# Tuning a minibinder against an Ig-like domain-containing protein

The target is an Ig-like domain-containing protein from Alphaproteobacteria.

Target sequence: MNPPETPNVLTEVALKQRLETGSKLIITCNVSPTRKASSWFGVWTMHAEHSDGTTQMLVTARSRMAGEISIREFKTVTGIVSFLTDCGFTKISFPVVEGDTVRLPLDT

Starting binder sequence: DKEIEKEFNLFDDDTQQVFREFAKEFRRIIREIKKKGGGKKGREEASQKISKAIEEMRPFLNPEEFALLVKIGESEMRKAFQ

Predicted starting complex, target first:
Amino acid sequence: MNPPETPNVLTEVALKQRLETGSKLIITCNVSPTRKASSWFGVWTMHAEHSDGTTQMLVTARSRMAGEISIREFKTVTGIVSFLTDCGFTKISFPVVEGDTVRLPLDT
Amino acid sequence: DKEIEKEFNLFDDDTQQVFREFAKEFRRIIREIKKKGGGKKGREEASQKISKAIEEMRPFLNPEEFALLVKIGESEMRKAFQ
């Protein structure tokens, strides 16, 4: 059942807008990172937690089929750092144990 | 090569970075083996090492991503040993 007026997902552009208005970013480690090749690989997802208590999962609009939306998975530490920096975070943390979460921004 | 690039461009940036990092790693593996003389035995060793590296990525990749990684490994082998 889809909610009619508030989808449970948002894109990167919408996420960045919501972060600027006080929403929090929740990062989840789904597969703990290990070093392979020249990088640290894992699997992370992110969701927004809004001030009204609702949440929305970060998804990608890119699709192998037209109109398909999928949960955005981050697979490298470099990818996480690049994304968080682009969101404007200057101090970051992210989880490395499967099942753990981190909430951003960190306390100042 | 063009077929791989077309499939590559359908993935998000972070997944593309995985493929870039592994293409680099495959080239590094091949370079190290060629320093030791290469040849038919070197090709087999490179194939085994590349296959092992690809298989270790299975927990991080869905089937489509894994299949493209295999194609990338095969492409790097063809470039290096033809």

All structures and effects on binding described here are computational predictions, not measurements.

## Helix 4 and the surface around target Phe41

Design 1 tests Glu64→Ile in binder helix 4 and is predicted to perform like the starting sequence, which remains the current lead. The glutamate has no stable partner, while isoleucine rests against target Arg64. This added contact brings no evident benefit.

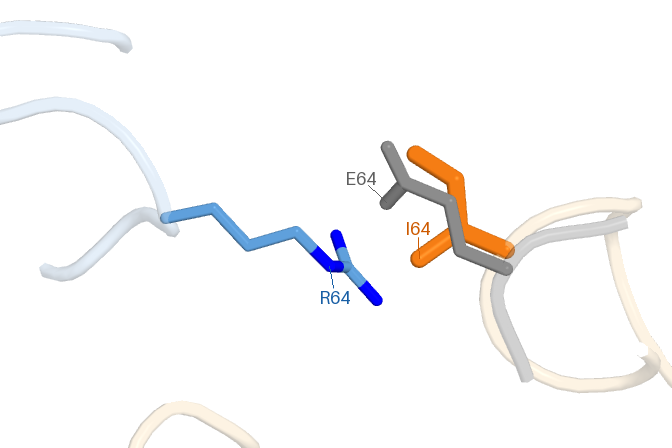
Binder Glu64→Ile beside target Arg64, with the old side chain in gray, the new one in orange and the target in blue. In every panel, a dashed line is a polar contact in that particular model; the text goes by what most predictions agree on, which may be fewer bonds.

Design 2 combines Val18→Glu, Glu21→Gln and Phe22→Met in helix 2, and counts as a loss for predicted binding. All three original side chains lie against target Phe41. The variant cannot be placed reliably on the target, so its contacts are unknown. A new charge beside the aromatic ring is a plausible cost, but the mutations cannot be judged separately.

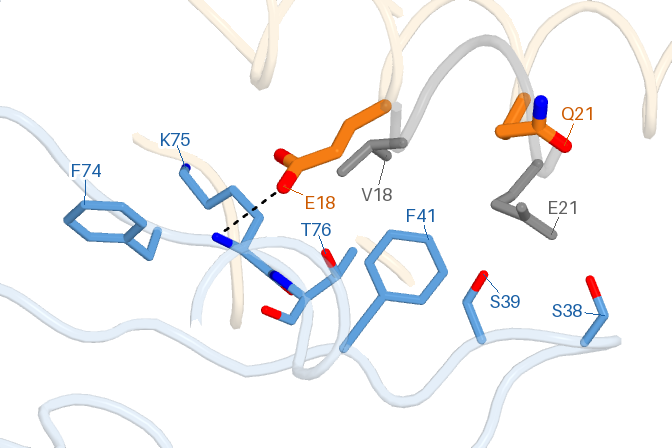
Binder Val18→Glu and Glu21→Gln, with target Ser38, Ser39, Phe41 and Lys75.

One would expect design 3, Val18→Tyr, to bind more weakly than the current lead. Valine touches both Phe41 and Lys75 of the target. Tyrosine keeps only Phe41, and binder Glu21 loses its own contact with that ring. The larger side chain probably fits poorly and disturbs its neighbor one helical turn away.

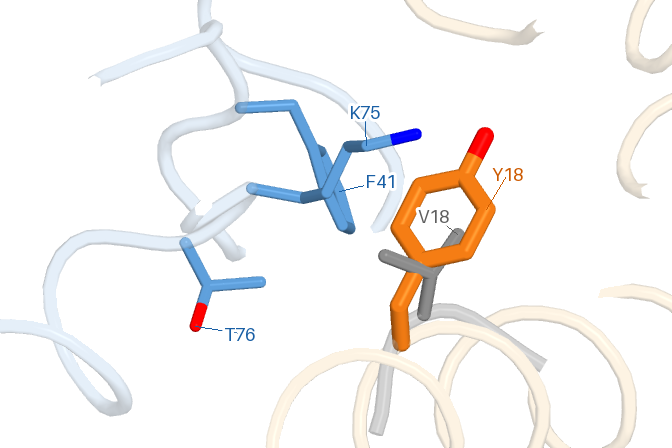
Binder Val18→Tyr, with target Phe41, Lys75 and Thr76.

## Helix 2 and the loop before it

With Phe11→Met in place in design 4, predicted binding stays level. This loop phenylalanine only grazes target Arg62, and methionine makes no lasting contact, so there seems to be little direct interaction to lose.

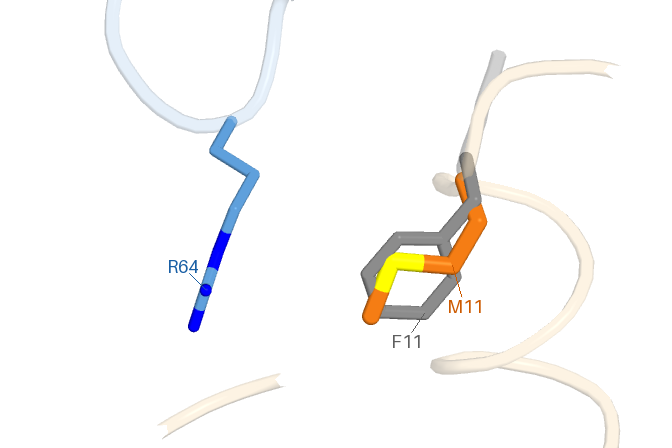
Binder Phe11→Met, with target Arg64.

Design 5, which joins Glu7→Ala in helix 1 with Asp14→Ala and Glu21→Arg in helix 2, is a predicted setback. Position 7 has no regular target partner in either form. Arg21 still touches target Phe41 and hydrogen bonds to Ser39, exchanging a bond to Ser38 for one to the Ala37 backbone. Ala14, however, gives up the aspartate's contacts with target Phe74 and Lys75 and its hydrogen bonds to Lys75 and Thr76. That loss is the likeliest cause, though it is not isolated here.

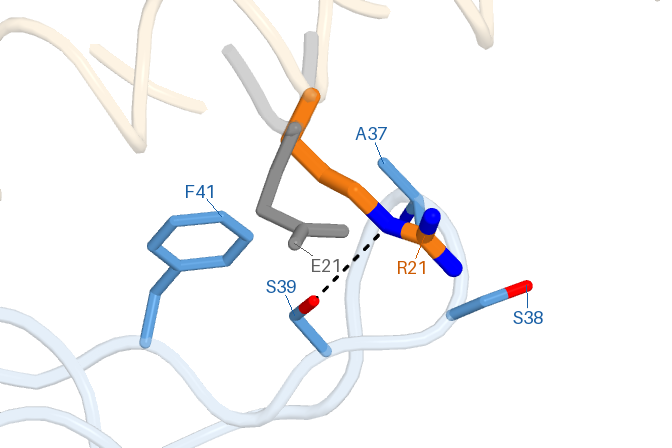
Binder Glu21→Arg, with target Ala37, Ser38, Ser39 and Phe41.

Design 6 tests Val18→Ile and is predicted to underperform the current lead. Isoleucine keeps target Phe41 and Lys75 and also reaches Thr76, yet binder Glu21 again parts from target Phe41. Together with the tyrosine result, this suggests a site too snug for even one more carbon.

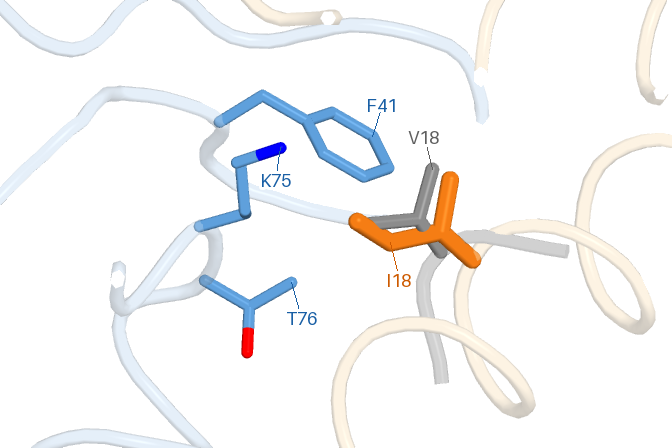
Binder Val18→Ile, with target Phe41, Lys75 and Thr76.

## The target's lysines and the nearby surface

Design 7 carries Glu56→Gln in helix 3 with Glu64→Asp and Glu65→Phe in helix 4, and counts as a heavy loss for predicted binding. In the current lead, Glu56 forms a salt bridge with target Lys36 and Glu65 with target Lys75, while Glu64 is unpaired. No trustworthy bound arrangement emerges for the variant. Removing the charges that pair with these lysines is a reasonable explanation, although each mutation's share is unknown.

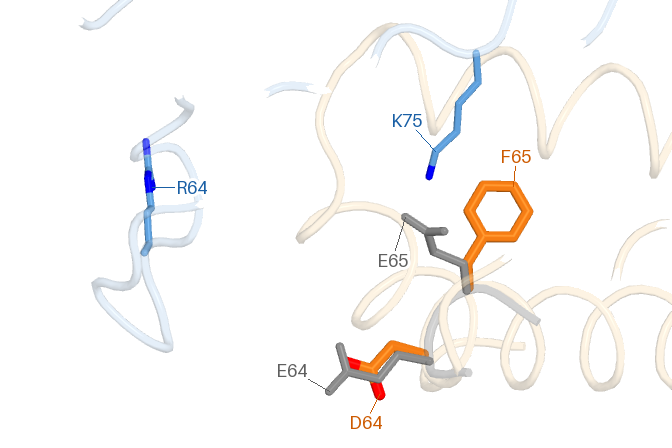
Binder Glu65→Phe and Glu64→Asp, with target Arg64 and Lys75.

One would expect design 8, Asp14→Leu, to bind less tightly than the current lead. Aspartate hydrogen bonds to the target backbone at Lys75 and Thr76 and to the Thr76 side chain. Leucine leans on target Phe74 and Gly79, but its side chain cannot form such bonds, and binder Glu21 loses target Phe41 as well. Hydrophobic contact seems a poor substitute at this polar site.

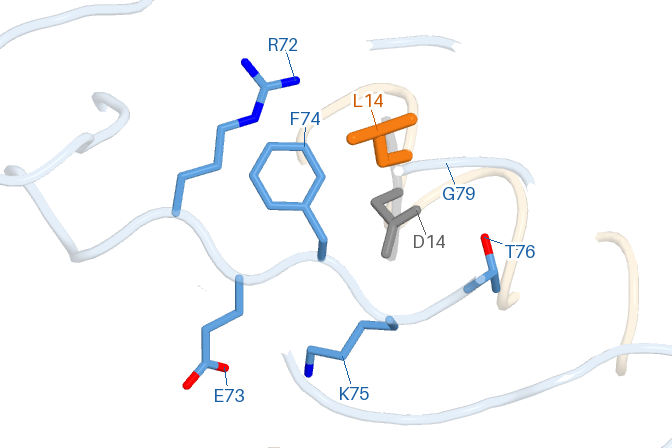
Binder Asp14→Leu, with target Phe74, Lys75, Thr76 and Gly79.

With Glu64→Trp in place in design 9, computed binding holds steady. Tryptophan settles against target Met65, where glutamate has no partner. As with isoleucine, a new nonpolar contact from this position earns nothing, and the starting sequence is still the current lead.

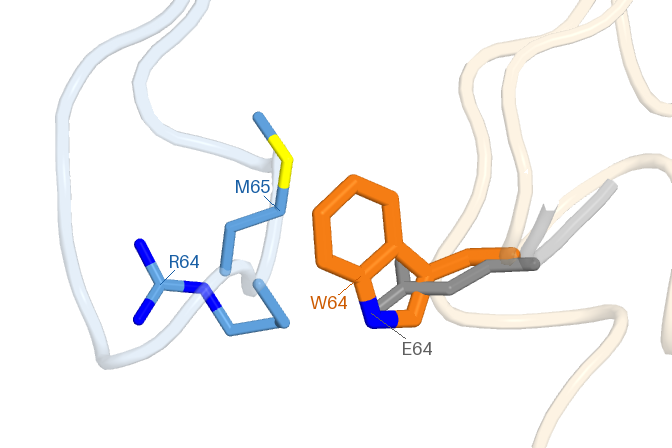
Binder Glu64→Trp, with target Arg64 and Met65.

## The edge near target Arg62 and Arg64

Design 10, combining Leu10→Arg in helix 1, Phe11→Tyr in the following loop and Pro63→Glu in helix 4, is a predicted improvement. Leu10 only brushes target Arg62 and Arg64, whereas Arg10 lies against Arg64 despite their like charges. Tyr11 grazes target Arg62 as phenylalanine does, and position 63 stays out of the interface. Elsewhere, binder Leu61 gains contact with target Lys75. These contacts do not single out a cause. All three mutations carry forward into the current lead.

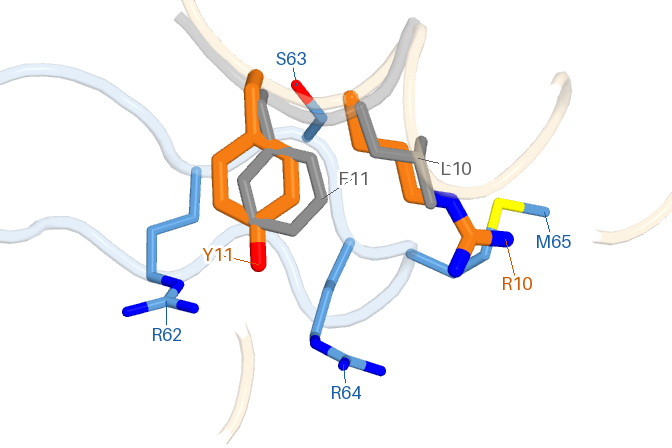
Binder Leu10→Arg and Phe11→Tyr, with target Arg62, Ser63, Arg64 and Met65.

Design 11 tests Asp14→Glu, Asn62→Ser and Glu64→Ile, and is predicted to fall short of the current lead. Glu14 preserves the aspartate's hydrogen bonds and its contact with target Phe74, but no longer nestles against Lys75 and Thr76. Binder loop position 62 has no partner either way. Ile64 removes a salt bridge that Glu64 makes with target Arg62 in this lead. Either the longer acid at 14 or the missing bridge could be responsible.

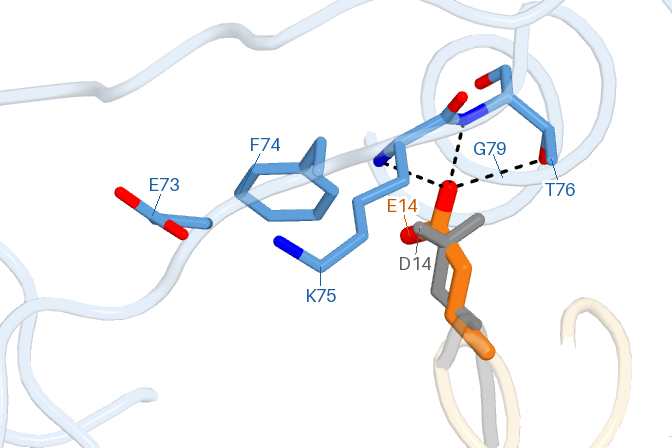
Binder Asp14→Glu, with target Phe74, Lys75 and Thr76.

One would expect design 12, Arg10→Glu, to bind about as tightly as the current lead. The reversal removes a positive charge from beside target Arg64, but glutamate only skims target Arg62, Ser63 and Arg64. Relief of repulsion may offset the lost packing, or the position may simply matter little.

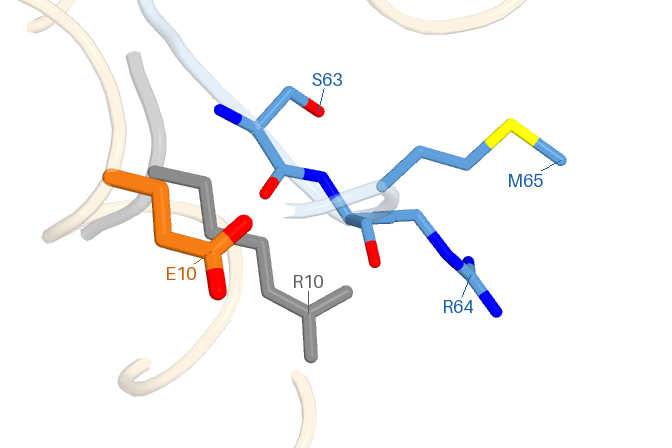
Binder Arg10→Glu, with target Ser63, Arg64 and Met65.

With Arg10→Ala in place in design 13, predicted binding is essentially unchanged. Alanine still touches target Arg64, without the like charge. Since positive, negative and small neutral side chains fare alike, the arginine itself is probably not essential to the gain in design 10.

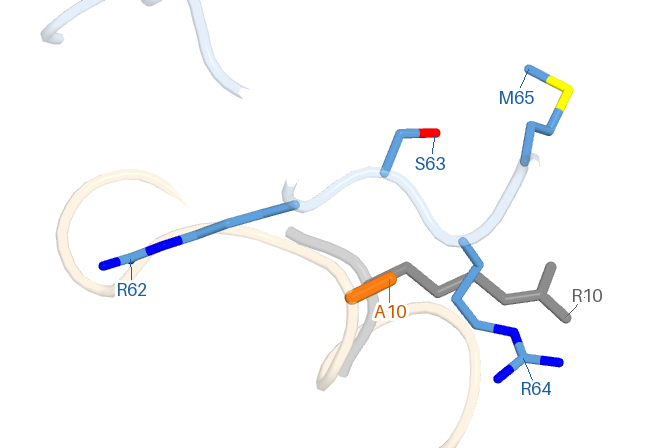
Binder Arg10→Ala, with target Arg62, Ser63, Arg64 and Met65.

Design 14, Tyr11→Leu, is likely a step back in modelled binding. Locally, only a glancing contact with target Arg62 disappears. Farther away, binder Asp12 loses a salt bridge to target Arg72, and target Lys75 loses its contact with binder Val18 and its backbone hydrogen bond with binder Phe60, while gaining a bond to binder Thr15. Leucine may shift the loop and its surroundings. Methionine is tolerated here in the starting sequence, so this does not establish a need for an aromatic ring.

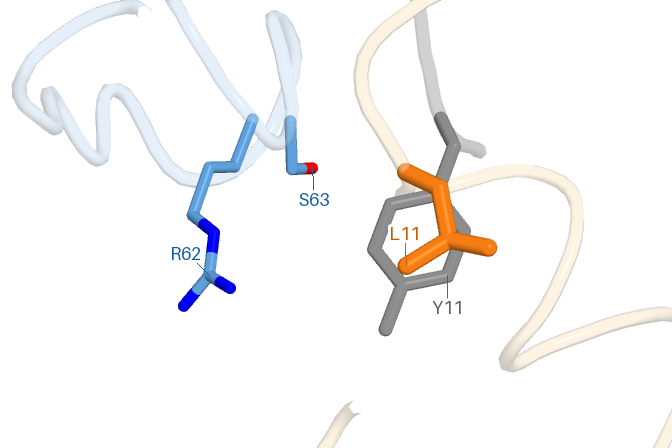
Binder Tyr11→Leu, with target Arg62 and Ser63.

## The Phe41 patch of the target and its surroundings

Design 15 brings together Tyr11→Gln, Glu21→Asn and Leu61→Glu, and is predicted to underperform the current lead by a wide margin. In the lead, Tyr11 grazes target Arg62, Glu21 touches target Phe41, and loop residue Leu61 touches target Lys75. The variant's placement is too uncertain to read contacts from. Each mutation reduces nonpolar surface, which may hurt the interface or the binder's own fold, but none can be blamed alone.

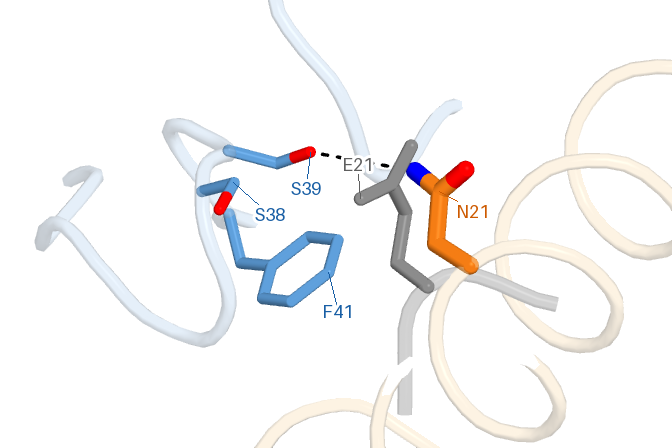
Binder Glu21→Asn, with target Ser38, Ser39 and Phe41.

Design 16, with Glu7→Gln, Phe22→Trp and Pro59→Ile, counts as neutral for predicted binding. Position 7 remains unengaged. Trp22 keeps target Phe41 and adds Lys36 and Ala37, while Ile59 in helix 3 firms up a faint contact with target Val31. Meanwhile, binder Asp14 trades its hydrogen bonds to target Lys75 and Thr76 for a salt bridge with Arg72. These changes may cancel, or each may be small.

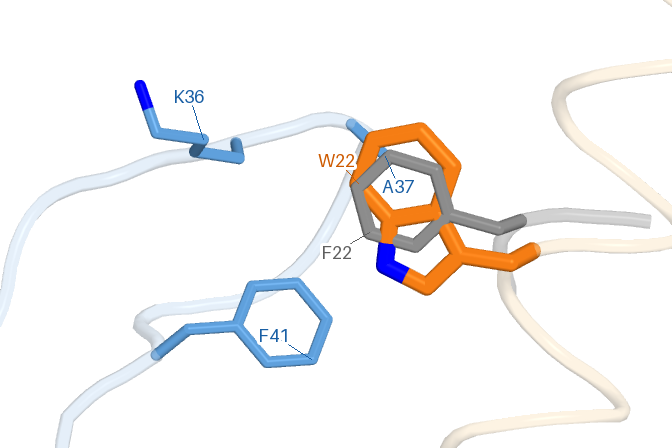
Binder Phe22→Trp, with target Lys36, Ala37 and Phe41.

One would expect design 17, Arg10→Tyr, to match the current lead in binding. Tyrosine removes the like charge, lies against target Arg62 and Arg64, and hydrogen bonds to target Arg62 and Glu68, while binder Leu61 loses target Lys75. Even these richer contacts at position 10 yield no net gain, and Arg10 stays.

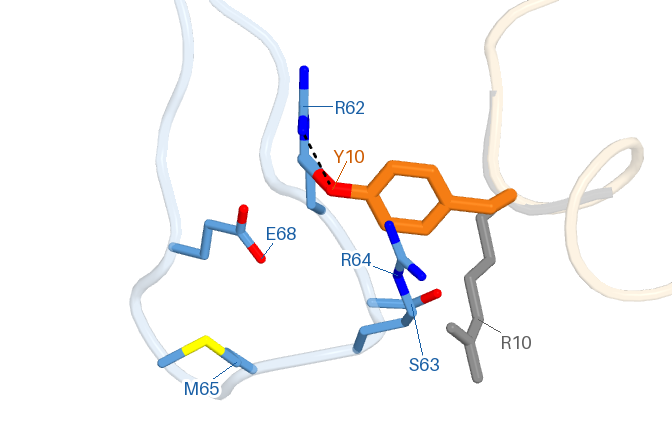
Binder Arg10→Tyr, with target Arg62, Arg64 and Glu68.

With Glu21→Val in place in design 18, predicted binding rises. In the current lead, Glu21 touches target Phe41 but lacks the serine hydrogen bonds seen at the start. Valine keeps the ring contact, and a compact, uncharged side chain probably suits that aromatic surface better. The gain comes even though binder Leu61 loses target Lys75. Val21 joins the current lead.

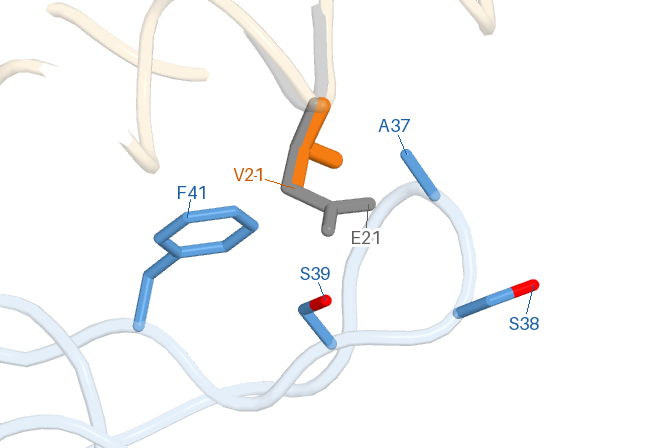
Binder Glu21→Val, with target Ala37, Ser38, Ser39 and Phe41.

Design 19, combining Asp12→Gly in the loop, Phe22→Met in helix 2 and Ala80→Gly in helix 4, is a predicted improvement. Gly12 drops faint contacts with target Arg72 and Glu73, Met22 keeps target Phe41 but releases Ala37, and position 80 has no target partner. Binder Asp14 again swaps its hydrogen bonds for a salt bridge with target Arg72. A more flexible loop might help helix 2 settle, but the contacts do not explain the gain, since the same swap accompanies the neutral design 16. All three mutations are kept.

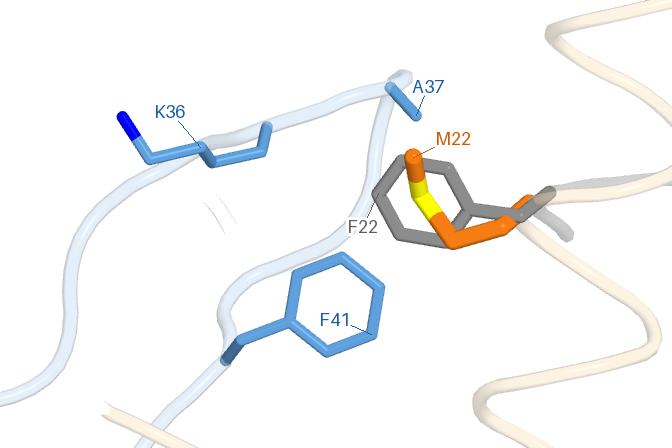
Binder Phe22→Met, with target Lys36, Ala37 and Phe41.

## The interface as a whole

Design 19 is the best of the series and is predicted to bind far better than the starting sequence. It carries Leu10→Arg, Phe11→Tyr, Asp12→Gly, Glu21→Val, Phe22→Met, Pro63→Glu and Ala80→Gly, and its interface is modelled with confidence.

Final binder sequence: DKEIEKEFNRYGDDTQQVFRVMAKEFRRIIREIKKKGGGKKGREEASQKISKAIEEMRPFLNEEEFALLVKIGESEMRKGFQ

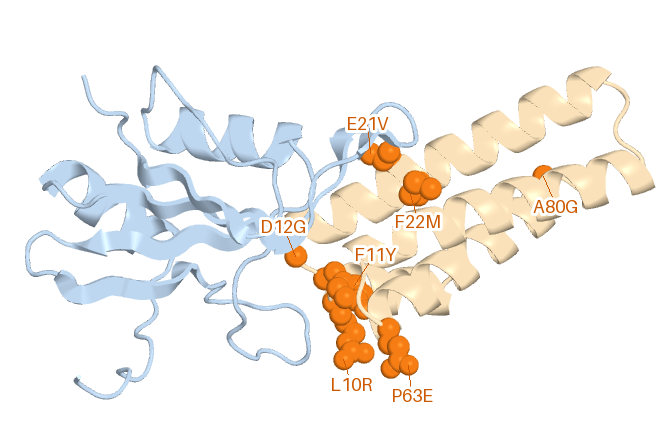
The whole final complex, with the target in pale blue, the binder in pale orange and the side chains that differ from the start as orange spheres.

The predictions favor a nonpolar cluster around target Phe41, supplied by binder Val18, Val21, Met22, Met57 and Phe60. Phe60 also covers target Val31, Gly42 and Val43 and makes a backbone hydrogen bond with Lys75, while binder Glu25 rests on target Ala37. Position 18 favors valine over the larger isoleucine and tyrosine, and position 21 favors valine over glutamate. Position 22 appears to accept several large hydrophobic side chains, although these are tested only alongside other mutations.

Around this cluster, the predictions favor acids facing the target's basic residues: binder Glu56 with target Lys36, binder Glu65 with target Lys75, and binder Asp14 with target Arg72, beside Phe74. Every design that replaces Asp14 fares worse, whereas the evidence for the two glutamates comes from one combined change.

The changes to avoid are enlarging Val18, removing those acids, placing leucine at position 11, and introducing Gln11, Asn21 and Glu61 together. Single mutations at binder positions 10 and 64 leave predicted binding level, so extra contacts at that edge appear to offer little.